Researcher: Which surface does this nanobody cover on its target, a HEAT repeat domain-containing protein from Bacillaceae?

Target sequence: MIVDGLGKFKDKKVIPVLVGLLEDKDVQGHALSALSKFKEPELITYIKPFVNHEITWIRYIAKRAISKLKKLSKE

Starting nanobody: QVQLVESGGGLVQAGGSLRLSCTASGYAIRTAEMAWYRQAPGKERELVAAIYLLNYTEYADSVKGRFTISRDNTKNTVSLQMDSLKPEDTAVYYCNARVWLASTARLQSFWGQGTQVTVSS

This is the structural model for those sequences.
């Protein structure tokens, strides 16, 4: 019960801001990480471009986030 | 309100080329997922090509190597270059945009009216 509500306390109003920050090379990794913490499978569209990113830790975040979000959309 | 207008369809002989264009208004497409779908008579609408942030692209297996999707953020336009056309490419081609709308806090899909591509043998 309580655990189910924690992911919903995040303010979805920040999603457009985080999406805009994905193009900023200085902060795109942090924006991606923050965006991936929303339990919103529809956000895969913004995460997908990063699976082939030149920086390894960014690729890892993207692939892990997509895997988690795909599991949510099945459930 | 997001509106999508397709152009560039027509009749072409097999082996020929066409370039489809889709101009968006009411939203800047830079961060949107933009795609081309097609629907032939009696068949389901299918994804042809998609372009994402940072120009990441995906293609249906049937068009790989022949079709190229591209985006011009300055003109707010997405294009589909179709080379080596085959009769089986005959369909109505639809532009699609998937956009995160702040007002609804969700990803919403918008469609153009479609443009006919006919490939004769």
């Amino acid at each position: 019960m309580i655990v189910d509500g924690l992911g919903k306390f995040k303010d979805k109003k920040v999603i457009p801001v985080l999406v805009g920050l994905l193009e900023d090379k200085d902060v795109q990794g942090h924006a991606l990480s923050a965006l991936s913490k929303f339990k919103e499978p529809e956000l895969i569209t913004y995460i997908k471009p990063f699976v082939n990113h030149e920086i390894t830790w960014i690729r890892y975040i993207a692939k892990r986030a997509i895997s988690k979000l795909k599991k949510l959309s099945k459930e | 309100q997001v509106q999508l207008v397709e152009s560039g369809g027509g009749l072409v002989q097999a082996g020929g080329s066409l370039r489809l264009s889709c101009t968006a208004s009411g939203y800047a497409i830079r961060t949107a997922e933009m795609a081309w779908y097609r629907q032939a008579p009696g068949k389901e609408r299918e994804l042809v090509a998609a372009i994402y942030l940072l120009n990441y692209t995906e293609y249906a297996d049937s068009v790989k190597g022949r079709f190229t999707i591209s985006r011009d953020n300055t003109k707010n336009t997405v294009s589909l270059q179709m080379d080596s056309l085959k009769p089986e490419d005959t369909a109505v081609y639809y532009c699609n945009a998937r956009v995160w709308l702040a007002s609804t806090a969700r990803l919403q899909s918008f469609w153009g009216q479609g443009t006919q591509v006919t490939v004769s043998s």

Modeller: A mostly helical patch, with the target's I15, P16, V19, L22, L43, Y46, P49 and F50 offering greasy surface among charged residues such as E23, E42 and K48. The binder reaches it with all three CDR loops, numbered here sequentially along the chain. Every structure and binding outcome is a prediction, and nothing has been measured.

Researcher: Is L107M+S109D a stronger binder, a weaker one, or unchanged?

Modeller: Unchanged, as predicted. In CDR3, methionine keeps leucine's packing against target E42 and Y46 but loses T45 and the backbone hydrogen bond to E42. Binder R98 gains a salt bridge with E42, perhaps compensating. Position 109 makes no steady contact either way. The starting design remains the running best.

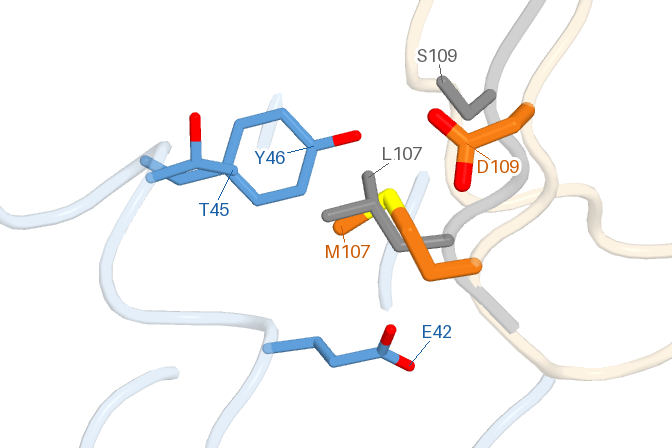
L107M+S109D near target E42, T45 and Y46, with old side chains gray, new ones orange and target residues blue. Dashes in these pictures mark polar contacts in a single prediction; only those that persist from model to model count as bonds in the text.

Researcher: Is binding impaired by T31I+E33T+Y52K?

Modeller: Yes, severely in the prediction, with no reliable pose. Binder T31 touched target V19, E33 hydrogen-bonded to T45, and Y52 lay against T45, K48 and P49, hydrogen-bonding to K48. Lysine there might repel K48, but the three replacements can't be separated.

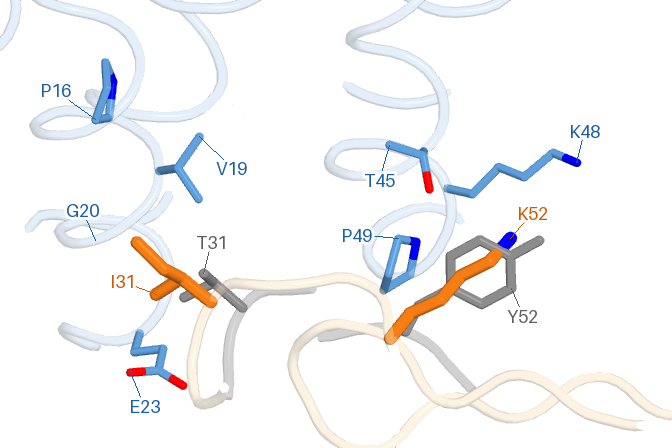
T31I and Y52K with target V19, T45, K48 and P49.

Researcher: Does W100V+R106N give better affinity than the running best?

Modeller: No, far poorer predicted affinity, and the binder can't be placed confidently. Its W100 in CDR3 spanned target I15, P16, L43 and Y46, whereas R106 only grazed E42. Valine is probably too small to cover that hydrophobic patch, though it isn't tried alone.

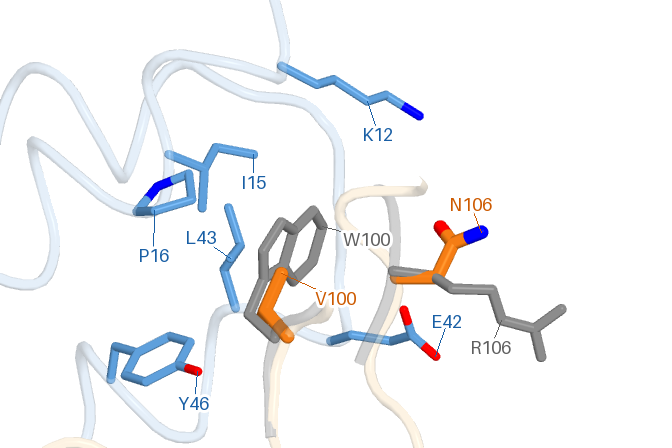
W100V+R106N laid onto the earlier pose, near target I15, P16, E42, L43 and Y46.

Researcher: Should I29V+E33R+L107M count as a gain-of-binding mutant?

Modeller: Yes, it gains predicted binding and becomes the running best. In CDR1, R33 rests against target T45 where glutamate made a hydrogen bond, and position 29 still has no steady contact. M107 keeps leucine's packing but not its backbone bond. Binder T31 trades target V19 for a backbone hydrogen bond to Y46, which binder L53 now touches too. The gain may reflect this resettling, with no single replacement isolated.

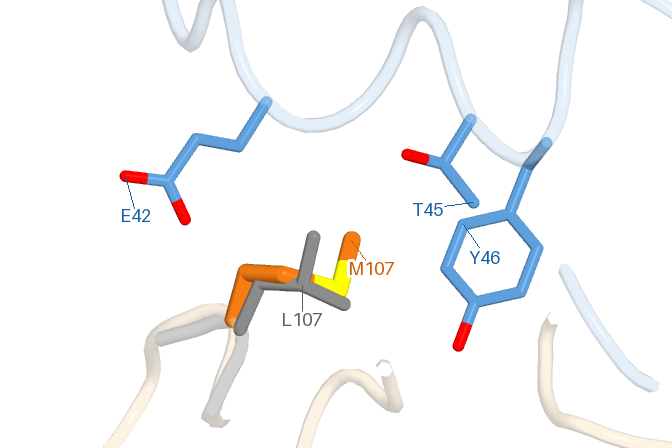
L107M beside target E42, T45 and Y46.

Researcher: Does L54Q+E58F retain, exceed or fall short of the running best's binding?

Modeller: It is predicted to fall far short, without a dependable pose. In CDR2, L54 sat against target E23, P49 and F50, and E58 formed a salt bridge with K48. Making a greasy residue polar and removing a paired charge could each be costly.

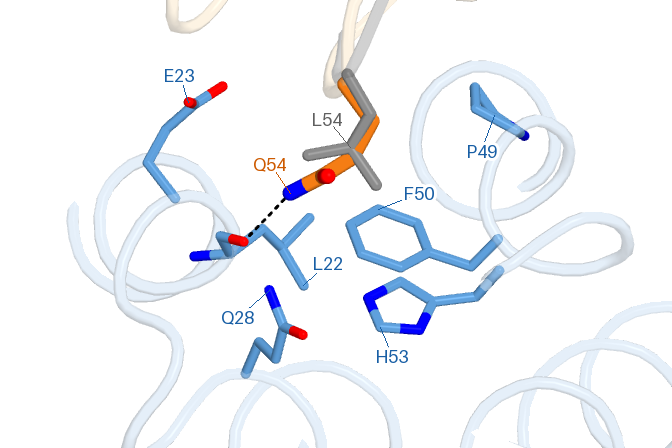
L54Q near target L22, E23, P49 and F50.

Researcher: Is L53I+A105L harmful or helpful?

Modeller: Neither, by prediction, so the running best stays. Binder L53 touched target L22 and Y46; isoleucine touches L22, E23, P49 and F50. L105 reaches target K12 and K13, where alanine only brushed K12. Both sites seem to tolerate these hydrophobic substitutes, but extra contact brings no evident benefit.

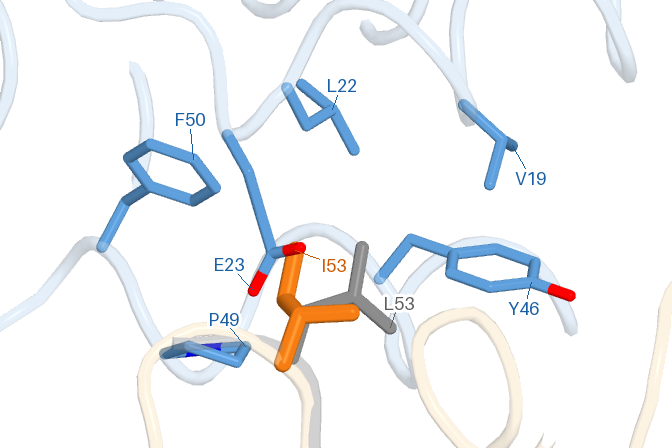
L53I among target L22, E23, Y46, P49 and F50.

Researcher: Where does T31I+R98N belong: stronger, weaker or unchanged?

Modeller: It is a stronger predicted binder and the new running best. I31 keeps the backbone hydrogen bond to target Y46 and adds packing against V19, a natural partner for isoleucine. In CDR3, N98 gives up arginine's hydrogen bond to target T45 and merely skims Y46. Either replacement could be responsible.

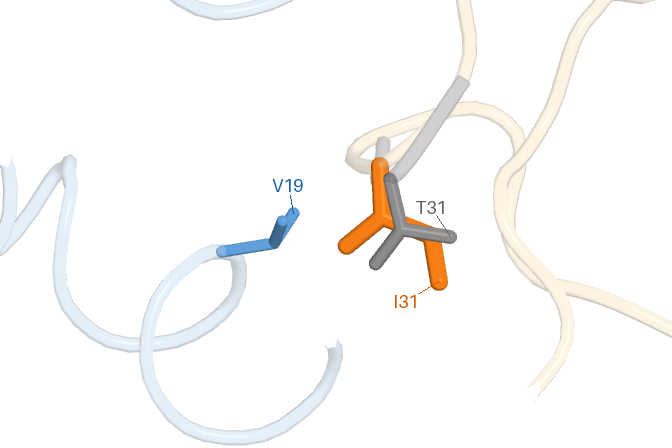
T31I beside target V19.

Researcher: Does Y52I+Y56I impair binding?

Modeller: Yes, the predicted impairment is large. Both CDR2 tyrosines lay against target K48 and P49. I52 keeps only T45, I56 only P49, and the hydrogen bond to K48 disappears, along with binder E58's salt bridge. Flat rings probably cradle lysine and proline better than short, branched side chains do.

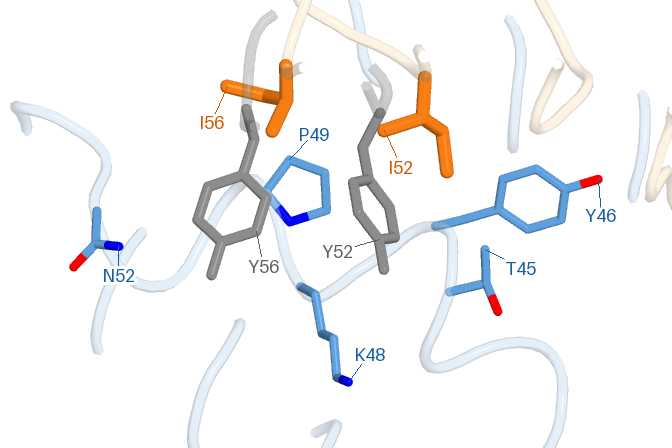
Y52I+Y56I near target T45, K48 and P49.

Researcher: Would R33L+E58Y improve affinity over the running best?

Modeller: No, modelled affinity is much poorer, and no convincing pose emerges. Binder R33 rested on target T45, and E58 paired with K48. Again an aromatic replaces that acid, which suggests its charge matters, although R33L may contribute.

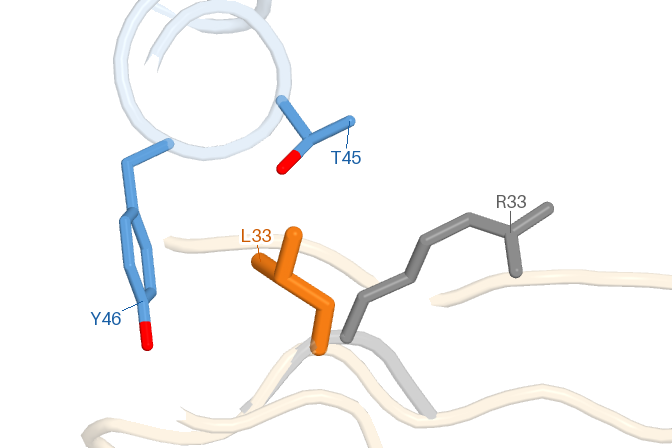
R33L near target T45 and Y46.

Researcher: Is Y56D+N98Q a gain-of-binding mutant?

Modeller: No, it loses predicted binding. D56 keeps target P49 and swaps the ring's packing on K48 for a salt bridge, but binder E58 loses its own bridge to K48, and R30 its bridge to E23. The two acids may compete for one lysine. Q98, like asparagine, makes only glancing contact.

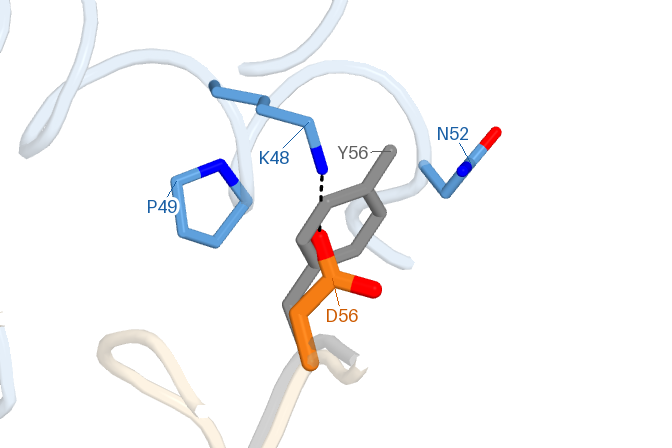
Y56D with target K48, P49 and N52.

Researcher: Does L54Y+Y56P match, exceed or fall short of the running best?

Modeller: It falls far short in predicted binding, and its placement is uncertain. Binder L54 fitted against target E23, P49 and F50, and Y56 against K48 and P49. Tyrosine may crowd the first site, while proline removes an aromatic ring and could distort CDR2.

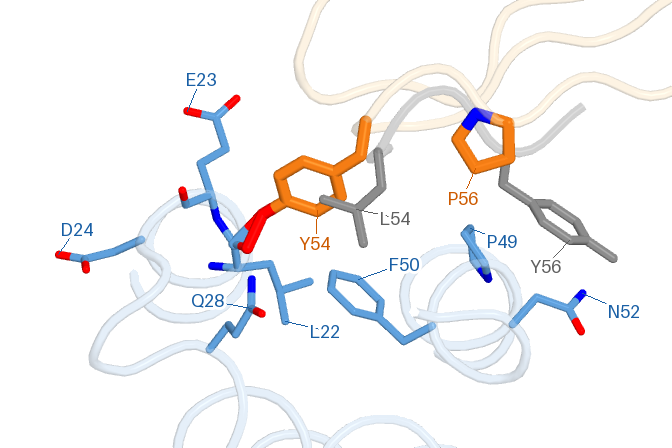
L54Y+Y56P near target E23, P49, F50 and N52.

Researcher: Does M34E+S109D harm or help?

Modeller: It helps, according to the prediction, and becomes the running best. Neither position touches the target steadily before or after, so their contacts don't explain it. CDR1 does shift: V29 meets target P16, A32 meets T45, and R30 takes over the backbone bond to Y46 from I31, which also leaves V19. The effect may be indirect, through loop positioning.

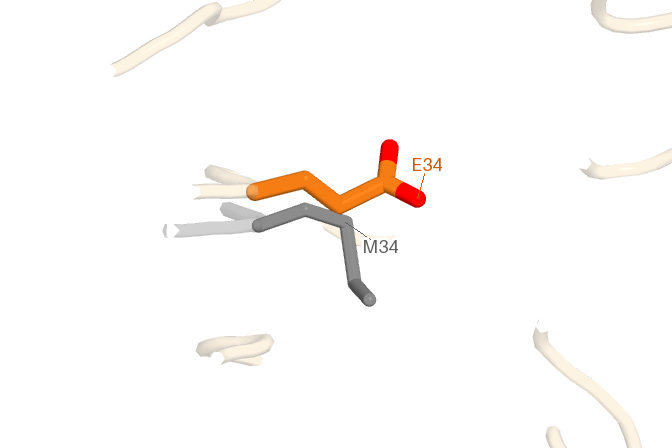
M34E, with no target residue close enough to draw.

Researcher: Is R33M+Y52R+V99G stronger, weaker or no different?

Modeller: A much weaker predicted binder. R52 keeps target P49 but loses tyrosine's hydrogen bond and puts a positive charge close to K48, which likely repels it. M33 loses target T45, and binder R30 loses its bridge to E23. Position 99 is marginal to the interface either way.

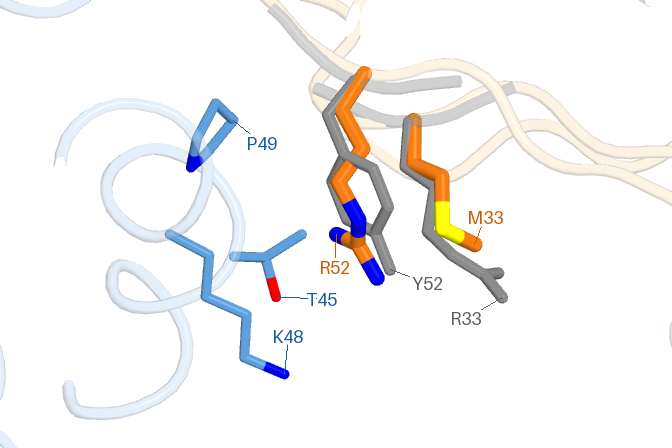
Y52R and R33M near target T45, K48 and P49.

Researcher: Is binding impaired with A32N+N98Q?

Modeller: Yes, heavily in the model, which finds no trustworthy pose. Binder A32 nestled against target T45 and Y46, where a larger polar group may not fit. N98 scarcely reached T45, but N98Q also appeared in an earlier weakened mutant, so it may share the blame.

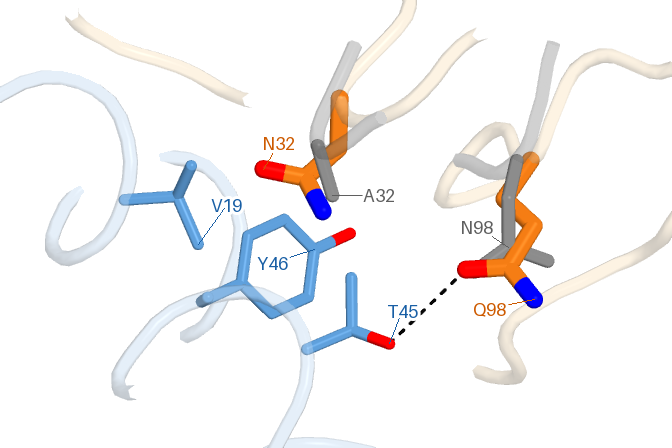
A32N+N98Q near target V19, T45 and Y46.

Researcher: Does Y52F+Y56F+E58V have better affinity than the running best?

Modeller: No, its computed affinity is far poorer, with no settled pose. The rings that lay on target K48 and P49 remain, but both hydroxyls and the acid go, removing the groups suited to K48's charged tip. Aromatic bulk alone seems insufficient.

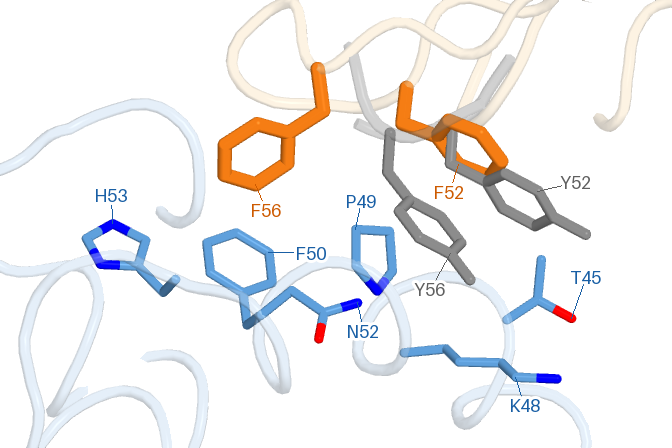
Y52F and Y56F near target T45, K48 and P49.

Researcher: Should L54Q+R106Y be considered a gain in binding?

Modeller: No, it is a large predicted loss. Q54 keeps target F50 and hydrogen-bonds to L22's backbone, but gives up P49. Binder R106, which by now forms a salt bridge with target E42, becomes a tyrosine that hardly reaches it, and M107 loses the backbone bond to E42 that it has in the running best. The new hydrogen bond apparently cannot offset these losses.

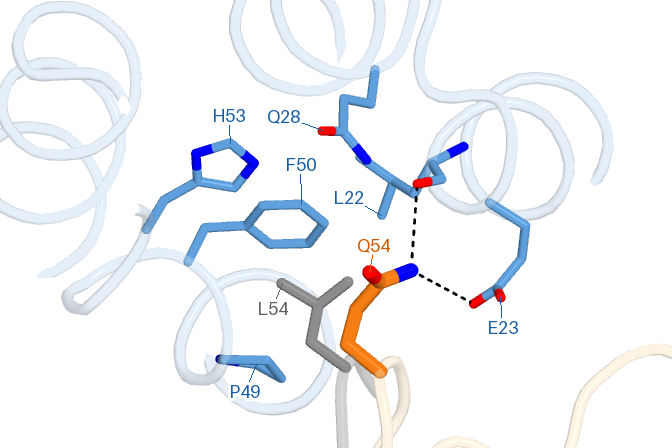
L54Q near target L22, P49 and F50.

Researcher: Does I31R+A102G retain, exceed or fall short of the running best's binding?

Modeller: It falls short in the prediction. Where I31 only brushed target Y46, R31 bonds to it through the backbone and touches G20. However, binder R30 loses its bond to Y46, V29 leaves P16, and A32 leaves T45, so arginine may unseat its neighbours. G102, like alanine, just grazes target P16, though it could loosen CDR3.

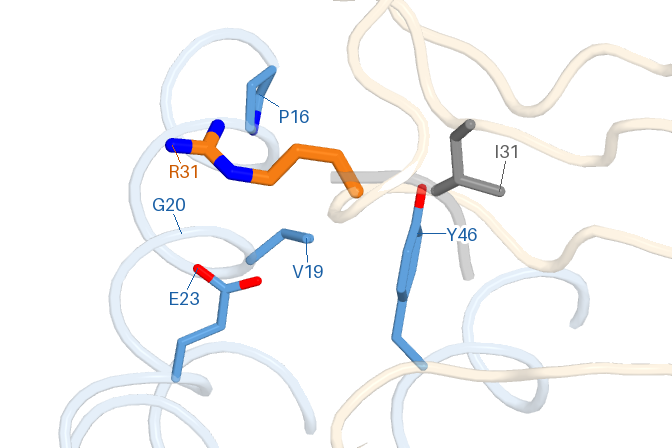
I31R among target P16, V19, G20, E23 and Y46.

Researcher: Which design is best overall?

Modeller: The one carrying I29V+T31I+E33R+M34E+R98N+L107M+S109D. Its predicted binding is far better than the starting design's, and its interface is modelled with confidence.

Final nanobody: QVQLVESGGGLVQAGGSLRLSCTASGYAVRIAREAWYRQAPGKERELVAAIYLLNYTEYADSVKGRFTISRDNTKNTVSLQMDSLKPEDTAVYYCNANVWLASTARMQDFWGQGTQVTVSS

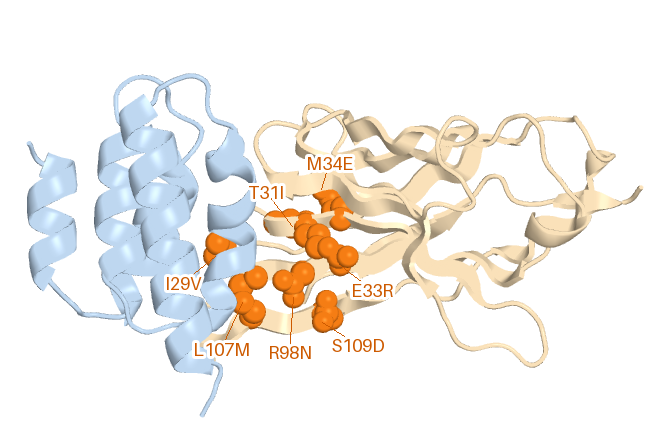
The final complex, with the target pale blue, the binder pale orange and side chains that differ from the start as orange spheres.

Researcher: What does this target want from a binder?

Modeller: The predictions favor binder Y52, Y56 and E58 around target K48 and P49, supplying rings, a hydrogen bond and a complementary charge. They favor aliphatic side chains at binder 53 and 54 against target L22, P49 and F50, and a large aromatic, W100, across I15, P16, L43 and Y46. Binder R30 and R106 pair with target E23 and E42. Binder V29 covers target P16 and V19, while a small A32, with R33 and M107, lines the T45 and Y46 area.

They disfavor positive charge beside target K48, stripping away its polar partners, shrinking binder W100, glutamine or tyrosine at 54, and a larger polar residue at 32. Every mutant combines replacements, so these preferences for individual positions remain inferences.